# Substitutions in an antibody Fv modelled against a bacterial acylphosphatase

The starting design is an antibody Fv whose heavy-chain loops lie along a strand of the target, a bacterial acylphosphatase. All structures are computed, and every change in binding reflects a prediction model's assessment of the interface, not a measurement.

Target: METRCYTVTGRVQGVGFRFTARQTARKLEIKGWVRNNPDGSVTVLAHAERHALDALESFLQRGPYGARVDGVDVEIVENTDVGEEFHVRH

Starting design: VH: QVQLQQPGAELVKPGASVRLSCKASGYDFTYHRIYWVRQRPGQGLQSIGGINPRDGNANFNERFKTKATLTVDKSSSIAYLQLNSLTSEDSAVYYCTRNGFKVDSGGFAYWGQGTLVTVSA VL: DIQMTQTTSSLSASLGDRVTISCRASQDISNYLNWYQQKPDGTVKLLIYYASNLESGVSSRFSGSGSGTDYSLTIKNLEQEDIATYFCQQSYSWLRTFGGGTKLEIK

Co-folded model of the target and the binder:
């Protein structure tokens, strides 16, 4: 189990990214959240086993239909704000 | 446990290049960017740029785009800053740094001890 | 680039005093503001991240406050070990920029 903080850049807001990320994370039993950032990027906090996180990362690099993902940056972070499920944070 | 190790000093001649090393330990090297900071004598801290060790992508402060090159050696967990066409104005302490483990932290929680670069004839 | 301004370049205070160091950003940085202590030997330590969060292992004598463009660092009950230069830094953008620093001396 580890917690990863992803920053997704590109045309990734207003394209259903947060909704689709939540659906994907829920299917993978990943806990955490997704948020739009003021600079146009999306932050995804995800806590799970590495194989589930790797699967989520593959989705983040593709993005939903209509998105253009220019980059996916990742850092390992402390598990301090994950909760029991995956939700959209505002 | 997280450590960033840098050599203490480098003495170089004007016009030469130098490659500064930053050896990381105590964490998974490919999951954290390495940033570089310059401090000239008596001056403040100045960002140079940063590199993502996972894919090697680097970003630079505009004033350093032609002066500096950032690379990594993933197998050795070493980040490199190369400075080209050195002048006396490049004499400074050069730090490598890394973010902490907190979400919403952009703060550099881990610092190398710095390498003093002296450019003299 | 986001400019970070610390208008006070040096500050002198007595042991036990309370001091406040100010930092202003050229634009709203949404609390992505960090504070550092640089000791005379060059050692740099993160004190505060995200405007007001105390870094692990840092004395509770340090606190951060502010929002938008205006931020401050407060040091209570000054000790000899607090002789240092204090830098603010924005982390709103990938290119982190630092303030010019405020040197604290204890008289």
């Amino acid at each position: 189990m580890e917690t990863r903080c992803y920053t997704v850049t590109g045309r990734v807001q207003g394209v259903g990214f947060r909704f689709t990320a939540r659906q994907t994370a829920r299917k993978l039993e990943i806990k955490g959240w997704v948020r739009n950032n003021p600079d146009g990027s999306v932050t995804v906090l995800a806590h799970a086993e590495r194989h589930a996180l790797d699967a989520l990362e593959s989705f983040l690099q593709r993005g939903p239909y209509g998105a253009r993902v220019d980059g996916v940056d990742v850092e390992i972070v402390e598990n301090t704000d994950v909760g029991e499920e995956f939700h959209v944070r505002h | 446990q997280v450590q960033l190790q840098q050599p203490g000093a480098e003495l170089v001649k004007p016009g030469a290049s130098v490659r500064l090393s930053c050896k990381a330990s105590g964490y998974d090297f490919t999951y954290h960017r390495i940033y570089w900071v310059r401090q000239r004598p008596g001056q403040g801290l100045q960002s140079i740029g940063g590199i993502n060790p996972r894919d090697g992508n680097a970003n630079f402060n505009e004033r350093f785009k032609t002066k500096a090159t950032l690379t990594v050696d993933k197998s050795s967990s070493i980040a490199y800053l190369q400075l080209n066409s050195l002048t006396s104005e490049d004499s400074a302490v050069y730090y490598c740094t890394r973010n902490g483990f907190k979400v919403d932290s952009g703060g550099f929680a881990y610092w190398g001890q710095g390498t003093l670069v002296t450019v003299s004839a | 680039d986001i400019q970070m301004t610390q208008t006070t370049s040096s500050l002198s205070a007595s042991l036990g005093d309370r001091v406040t160091i100010s930092c202003r950003a050229s634009q709203d940085i949404s609390n992505y503001l960090n504070w550092y202590q640089q000791k005379p030997d060059g050692t740099v330590k993160l004190l505060i991240y995200y405007a007001s969060n105390l870094e692990s292992g840092v004395s509770s004598r340090f606190s951060g406050s502010g929002s938008g463009t205006d931020y401050s660092l407060t040091i209570k009950n000054l000790e000899q070990e607090d002789i240092a230069t204090y830098f603010c830094q924005q982390s709103y953008s990938w290119l982190r920029t630092f303030g010019g620093g405020t040197k604290l001396e204890i008289k």

Numbering is sequential along each chain. Heavy-chain Tyr31, His32, Arg33, Asn52, Arg54 and Asn99 meet the target strand from Asp73 to Ile76. In CDR-H3, heavy-chain Phe101 and Lys102 reach target Val77 and Glu78, Val103 rests on target Trp33, Leu45 and Val77, and Asp104 pairs with target Arg35. Each variant is made from, and compared with, the baseline, meaning the best design so far.

(1) Heavy-chain N99R+F101W+G106L, all in CDR-H3, is predicted to be advantageous. Arg99 replaces a hydrogen bond to target Glu75 with a salt bridge and packing. Trp101 keeps the backbone hydrogen bond to target Glu78 but packs on Ile76 instead of Val77, while position 106 makes no steady contact as either residue. The new charge pair plausibly helps, although the three effects cannot be separated. This variant becomes the baseline.

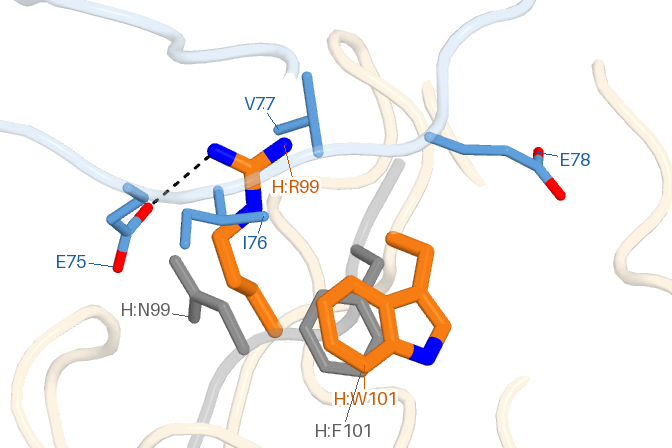
Heavy-chain F101W and N99R beside target Glu75, Ile76, Val77 and Glu78, with old side chains in gray, new ones in orange and target residues in blue. Dashes in these pictures mark polar contacts in a single prediction; some don't hold up in repeat predictions, and the text doesn't count them.

(2) Light-chain S30N, in CDR-L1, leaves predicted binding about the same. Ser30 has no steady contact and Asn30 only grazes target Pro38, suggesting a peripheral position. The baseline stands.

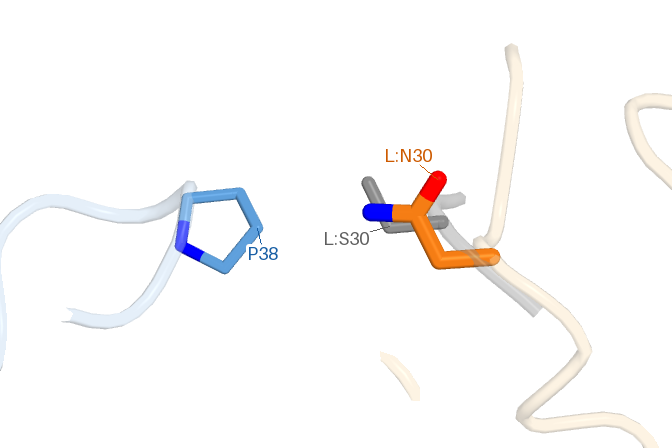
Light-chain S30N near target Pro38.

(3) With heavy-chain K102N, computed binding goes up. Lys102 merely brushes target Glu78, whereas Asn102 hydrogen-bonds to the backbone of target Asn79. Neighbouring heavy-chain Val103 gains packing and a backbone hydrogen bond with target Thr80. The short amide appears to seat CDR-H3 against this target loop better than the long, flexible lysine. Asn102 is carried forward.

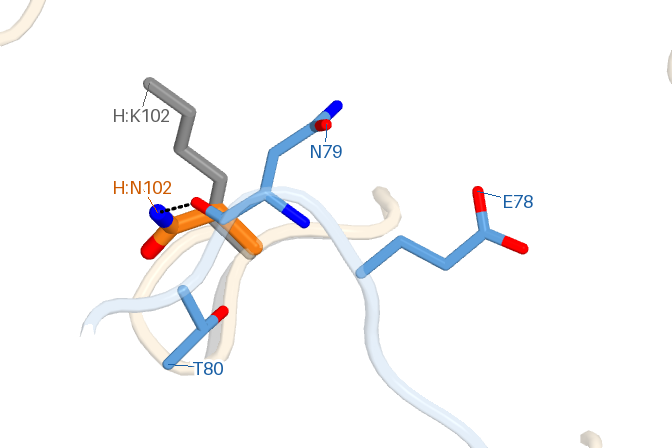
Heavy-chain K102N with target Glu78, Asn79 and Thr80.

(4) Heavy-chain R54K, in CDR-H2, is predicted to be tolerated, without gain. Both residues pack on target Val74, a contact that either long side chain can apparently supply. Arg54 stays.

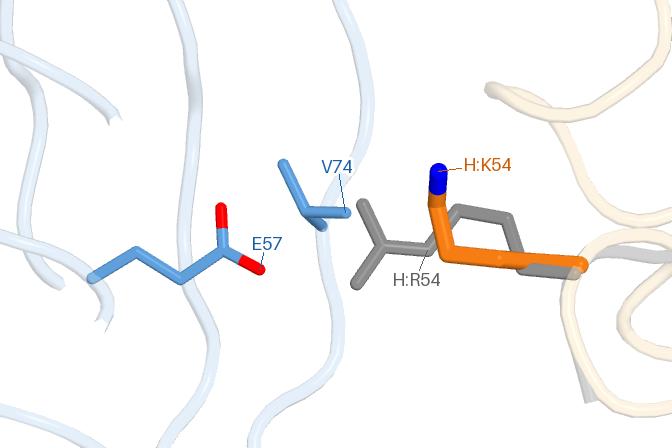
Heavy-chain R54K with target Glu57 and Val74.

(5) Heavy-chain V103N makes the Fv far less likely to bind, by the model. Val103 packs on target Cys5, Trp33, Leu45 and Thr80, and with asparagine there the complex has no reliable arrangement. A polar amide probably suits this largely nonpolar patch poorly, since it would shed water without finding good hydrogen-bond partners. Val103 is retained.

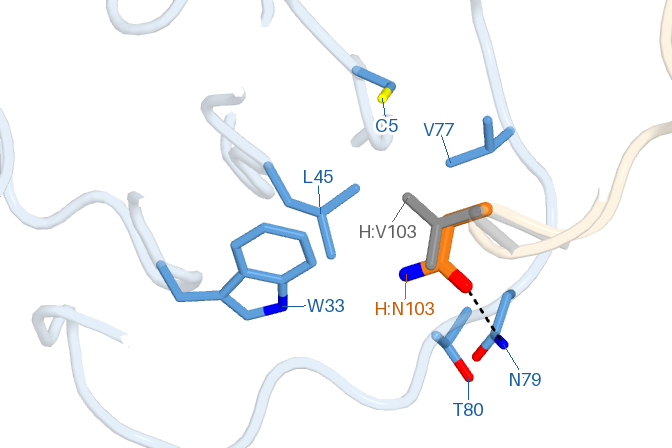
Heavy-chain V103N among target Cys5, Trp33, Leu45, Val77, Asn79 and Thr80.

(6) For heavy-chain H32R+R54Y with light-chain Y32H, predicted binding is much weaker. In the baseline, heavy-chain His32 packs on target Glu75 and hydrogen-bonds to the Ile76 backbone, heavy-chain Arg54 lies on target Val74, and light-chain Tyr32 hydrogen-bonds to target Arg35. The model cannot place the variant with confidence, so no single substitution can be blamed. None is kept.

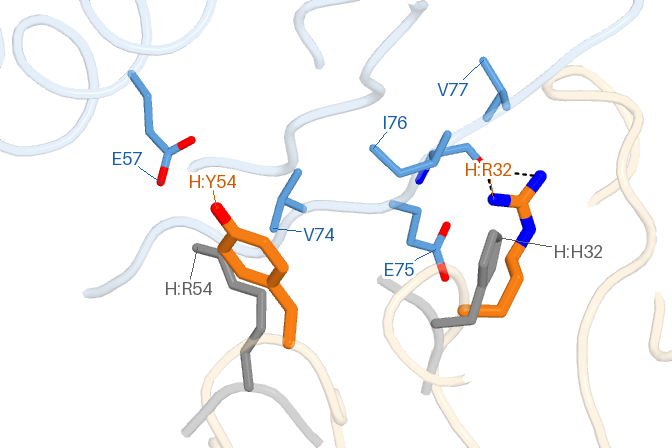
Heavy-chain H32R and R54Y with target Glu57 and Val74 to Val77.

(7) Heavy-chain R99F+W101F+N102K is predicted to be severely damaging. It returns positions 101 and 102 to their starting residues, giving up the side chain that bonds to target Asn79, and puts a nonpolar ring where Arg99 pairs with target Glu75. Leaving that carboxylate without its partner is a plausible cost, but the docking is too uncertain to confirm it. The baseline is unchanged.

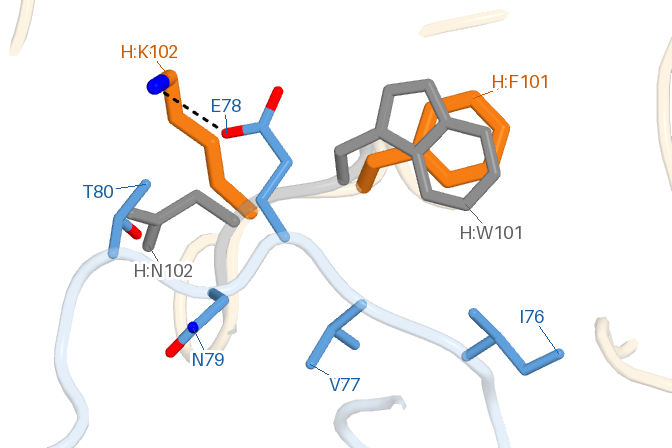
Heavy-chain W101F and N102K along target Ile76 to Thr80.

(8) Computed binding hardly moves with heavy-chain R33N, in CDR-H1. The salt bridge to target Asp73 becomes a hydrogen bond, and the backbone hydrogen bond to target Glu75 persists. A neutral donor therefore seems sufficient here. Arg33 remains.

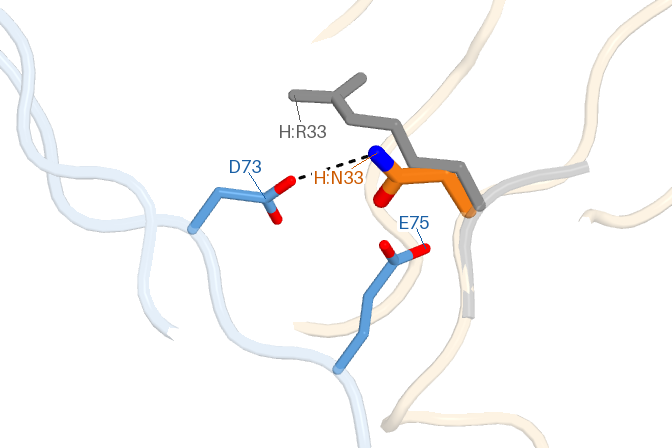
Heavy-chain R33N with target Asp73 and Glu75.

(9) Predicted binding is stronger with light-chain Y92V, in CDR-L3. Valine packs on target Pro38, as tyrosine does. Light-chain Tyr32 now packs on that proline too, and heavy-chain Arg33 gains packing on target Asp73. The smaller side chain may let its neighbours settle closer to the target. Val92 joins the baseline.

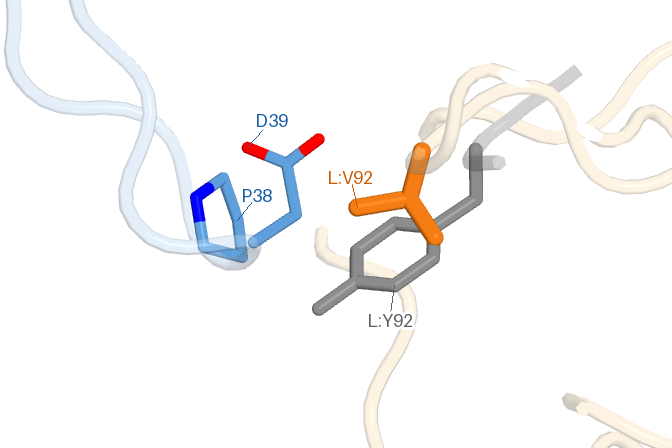
Light-chain Y92V with target Pro38 and Asp39.

(10) Heavy-chain R99K sends computed binding sharply down. Lysine keeps the salt bridge to target Glu75 but loses arginine's packing on it. New contacts between heavy-chain His32 and target Ile76, and between heavy-chain Asp104 and target Arg89, do not compensate. Arginine's flat guanidinium group, with its several hydrogen-bond donors, may fit better, though the contacts hardly account for so large a drop. Arg99 is kept.

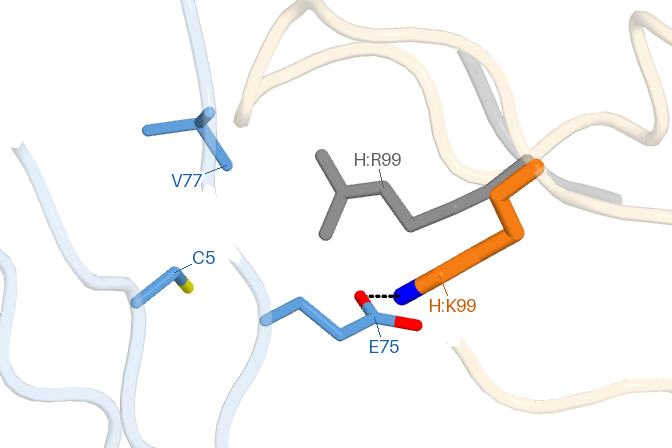
Heavy-chain R99K with target Cys5, Glu75 and Val77.

(11) Heavy-chain W101R is predicted to be damaging. Arginine preserves the backbone hydrogen bond to target Glu78 and adds a salt bridge to it, but gives up tryptophan's packing on Ile76 and Glu78. A broad ring is apparently worth more here than a charge pair, which water can screen. Trp101 stays.

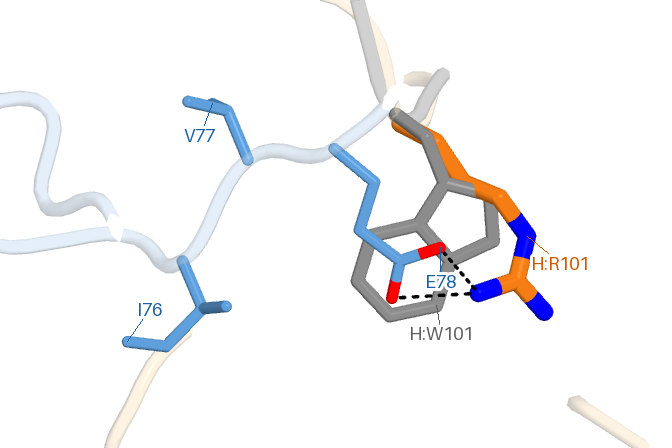
Heavy-chain W101R with target Ile76, Val77 and Glu78.

(12) The model rates light-chain Y32D, in CDR-L1, as less likely to bind. Tyr32 hydrogen-bonds to target Arg35 and packs on Pro38, whereas aspartate makes no steady contact and is probably too short to reach the arginine. Light-chain Val92 also loses target Pro38, and heavy-chain Val103 loses target Trp33, although heavy-chain Trp101 and Asn102 gain contacts. The substitution is dropped.

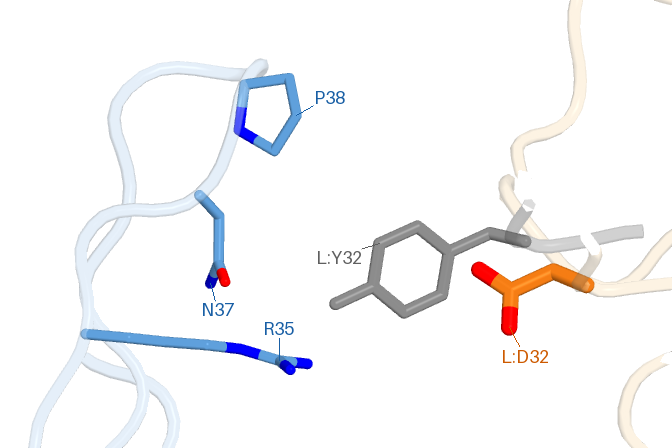
Light-chain Y32D with target Arg35, Asn37 and Pro38.

(13) Light-chain S93D, in CDR-L3, makes little difference to predicted binding. Serine only skims target Asp39 and aspartate has no lasting contact, so the like charges may simply stay apart. Ser93 remains.

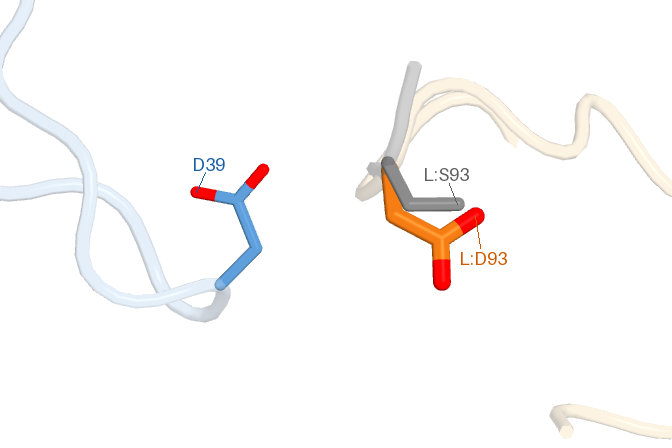
Light-chain S93D near target Asp39.

(14) Combining heavy-chain N52D+R99K with light-chain S30D gives far weaker predicted binding. No dependable model of the complex emerges. Heavy-chain Asn52 hydrogen-bonds to target Asp73, which an aspartate might repel, while light-chain Ser30 has only a glancing contact with target Pro38. R99K alone causes a large predicted loss in variant 10, so the effect of the two aspartates is unknown. The baseline holds.

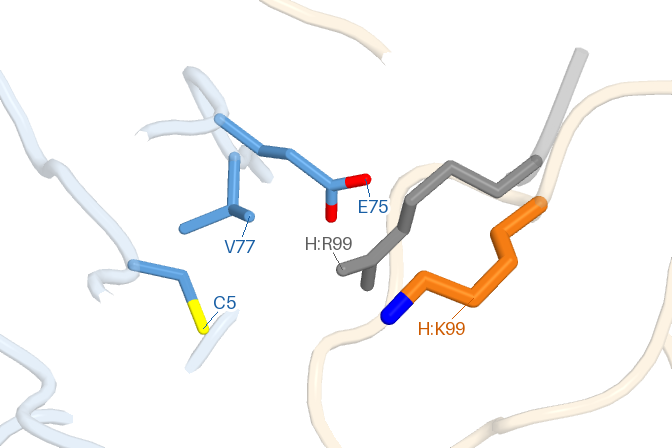
Heavy-chain R99K with target Cys5, Glu75 and Val77.

(15) Heavy-chain Y31D, in CDR-H1, is predicted to be advantageous. Aspartate keeps the packing and backbone hydrogen bond with target Ile76 but loses the ring's contact with Val74. On the heavy chain, His32 gains a hydrogen bond to target Glu75, Arg33 shifts its packing from target Asp73 to Glu75, and Asn52 bonds to the target Val74 backbone. Heavy-chain Arg54 loses a salt bridge to target Glu57, and Trp101 no longer packs on target Ile76. Asp31 forms no salt bridge with nearby target Arg4, so the benefit may come from closer hydrogen bonding along the strand. It is carried forward.

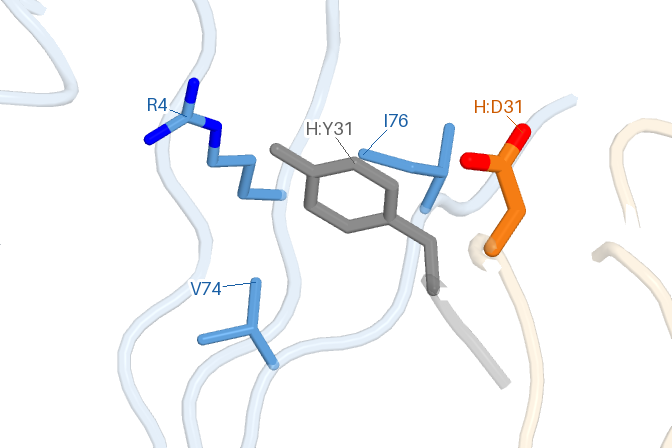
Heavy-chain Y31D with target Arg4, Val74 and Ile76.

(16) Light-chain S93N is predicted to be tolerated. Asparagine packs on target Asp39, which serine only brushes, but the added contact brings no clear gain. Ser93 is retained.

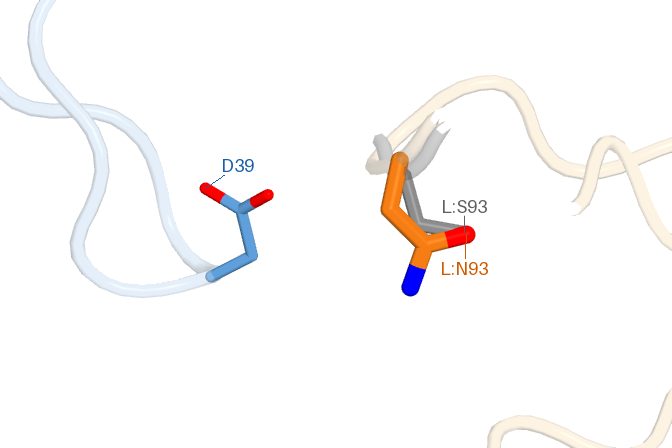
Light-chain S93N with target Asp39.

(17) Computed binding falls steeply for heavy-chain R99K with light-chain V92P+S93D. Heavy-chain Lys99 still pairs with target Glu75. Light-chain Pro92 keeps valine's packing on target Pro38 but not on Asp39, which light-chain Asp93 now touches. Heavy-chain His32, Trp101 and Asn102 lose their hydrogen bonds to target Glu75, Glu78 and Asn79, respectively, despite new contacts elsewhere with target Arg35 and Arg89. R99K is the likeliest cause, given variant 10 and the neutral result for S93D alone, although proline may contribute. The baseline stands.

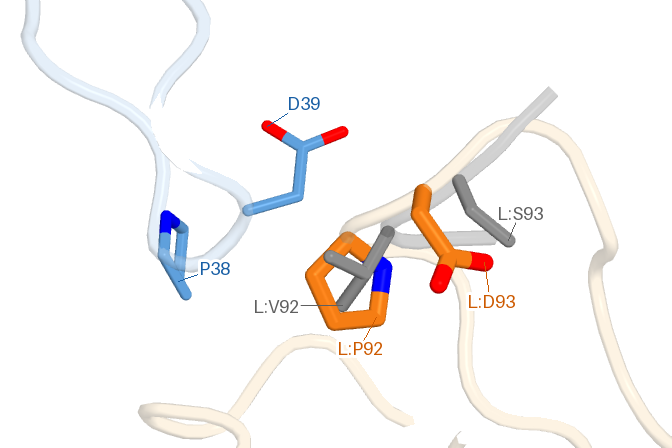
Light-chain V92P and S93D with target Pro38 and Asp39.

The best design is variant 15, carrying heavy-chain Y31D+N99R+F101W+K102N+G106L and light-chain Y92V. Its predicted binding is far stronger than that of the starting design, and its interface is modelled with confidence.

Final design: VH: QVQLQQPGAELVKPGASVRLSCKASGYDFTDHRIYWVRQRPGQGLQSIGGINPRDGNANFNERFKTKATLTVDKSSSIAYLQLNSLTSEDSAVYYCTRRGWNVDSLGFAYWGQGTLVTVSA VL: DIQMTQTTSSLSASLGDRVTISCRASQDISNYLNWYQQKPDGTVKLLIYYASNLESGVSSRFSGSGSGTDYSLTIKNLEQEDIATYFCQQSVSWLRTFGGGTKLEIK

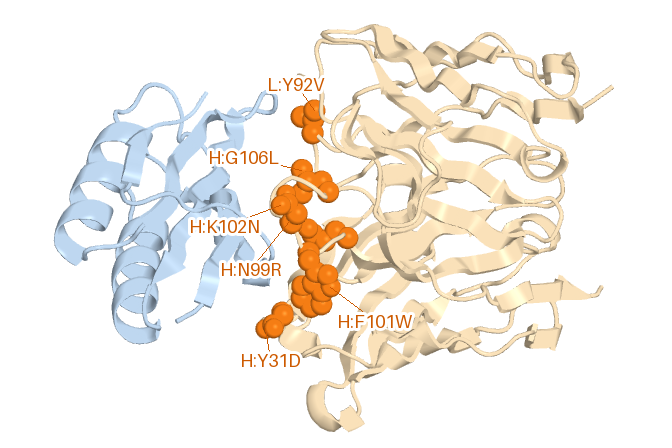
The final complex, with the target in pale blue, the Fv in pale orange and side chains that differ from the start as orange spheres.

The predictions favor a binder that follows the target from Asp73 to Thr80 with hydrogen bonds, many of them to the backbone. CDR-H3 carries much of this interface. Heavy-chain position 99 prefers arginine against target Glu75, and position 101 a large aromatic beside Glu78. Position 102 prefers a short amide for the target Asn79 backbone, and position 103 a nonpolar side chain on target Trp33 and Leu45. Aspartate does better than tyrosine at heavy-chain 31, while heavy-chain 33 can meet target Asp73 with either a charged or a neutral donor.

On the light chain, the model favors Tyr32 reaching target Arg35 and the compact Val92 on target Pro38. Light-chain positions 30 and 93 accept the single substitutions tried, as does heavy-chain 54. The predictions argue against lysine at heavy-chain 99, a polar amide at heavy-chain 103, and trading the rings of heavy-chain Trp101 or light-chain Tyr32 for a charge, even one that complements the target.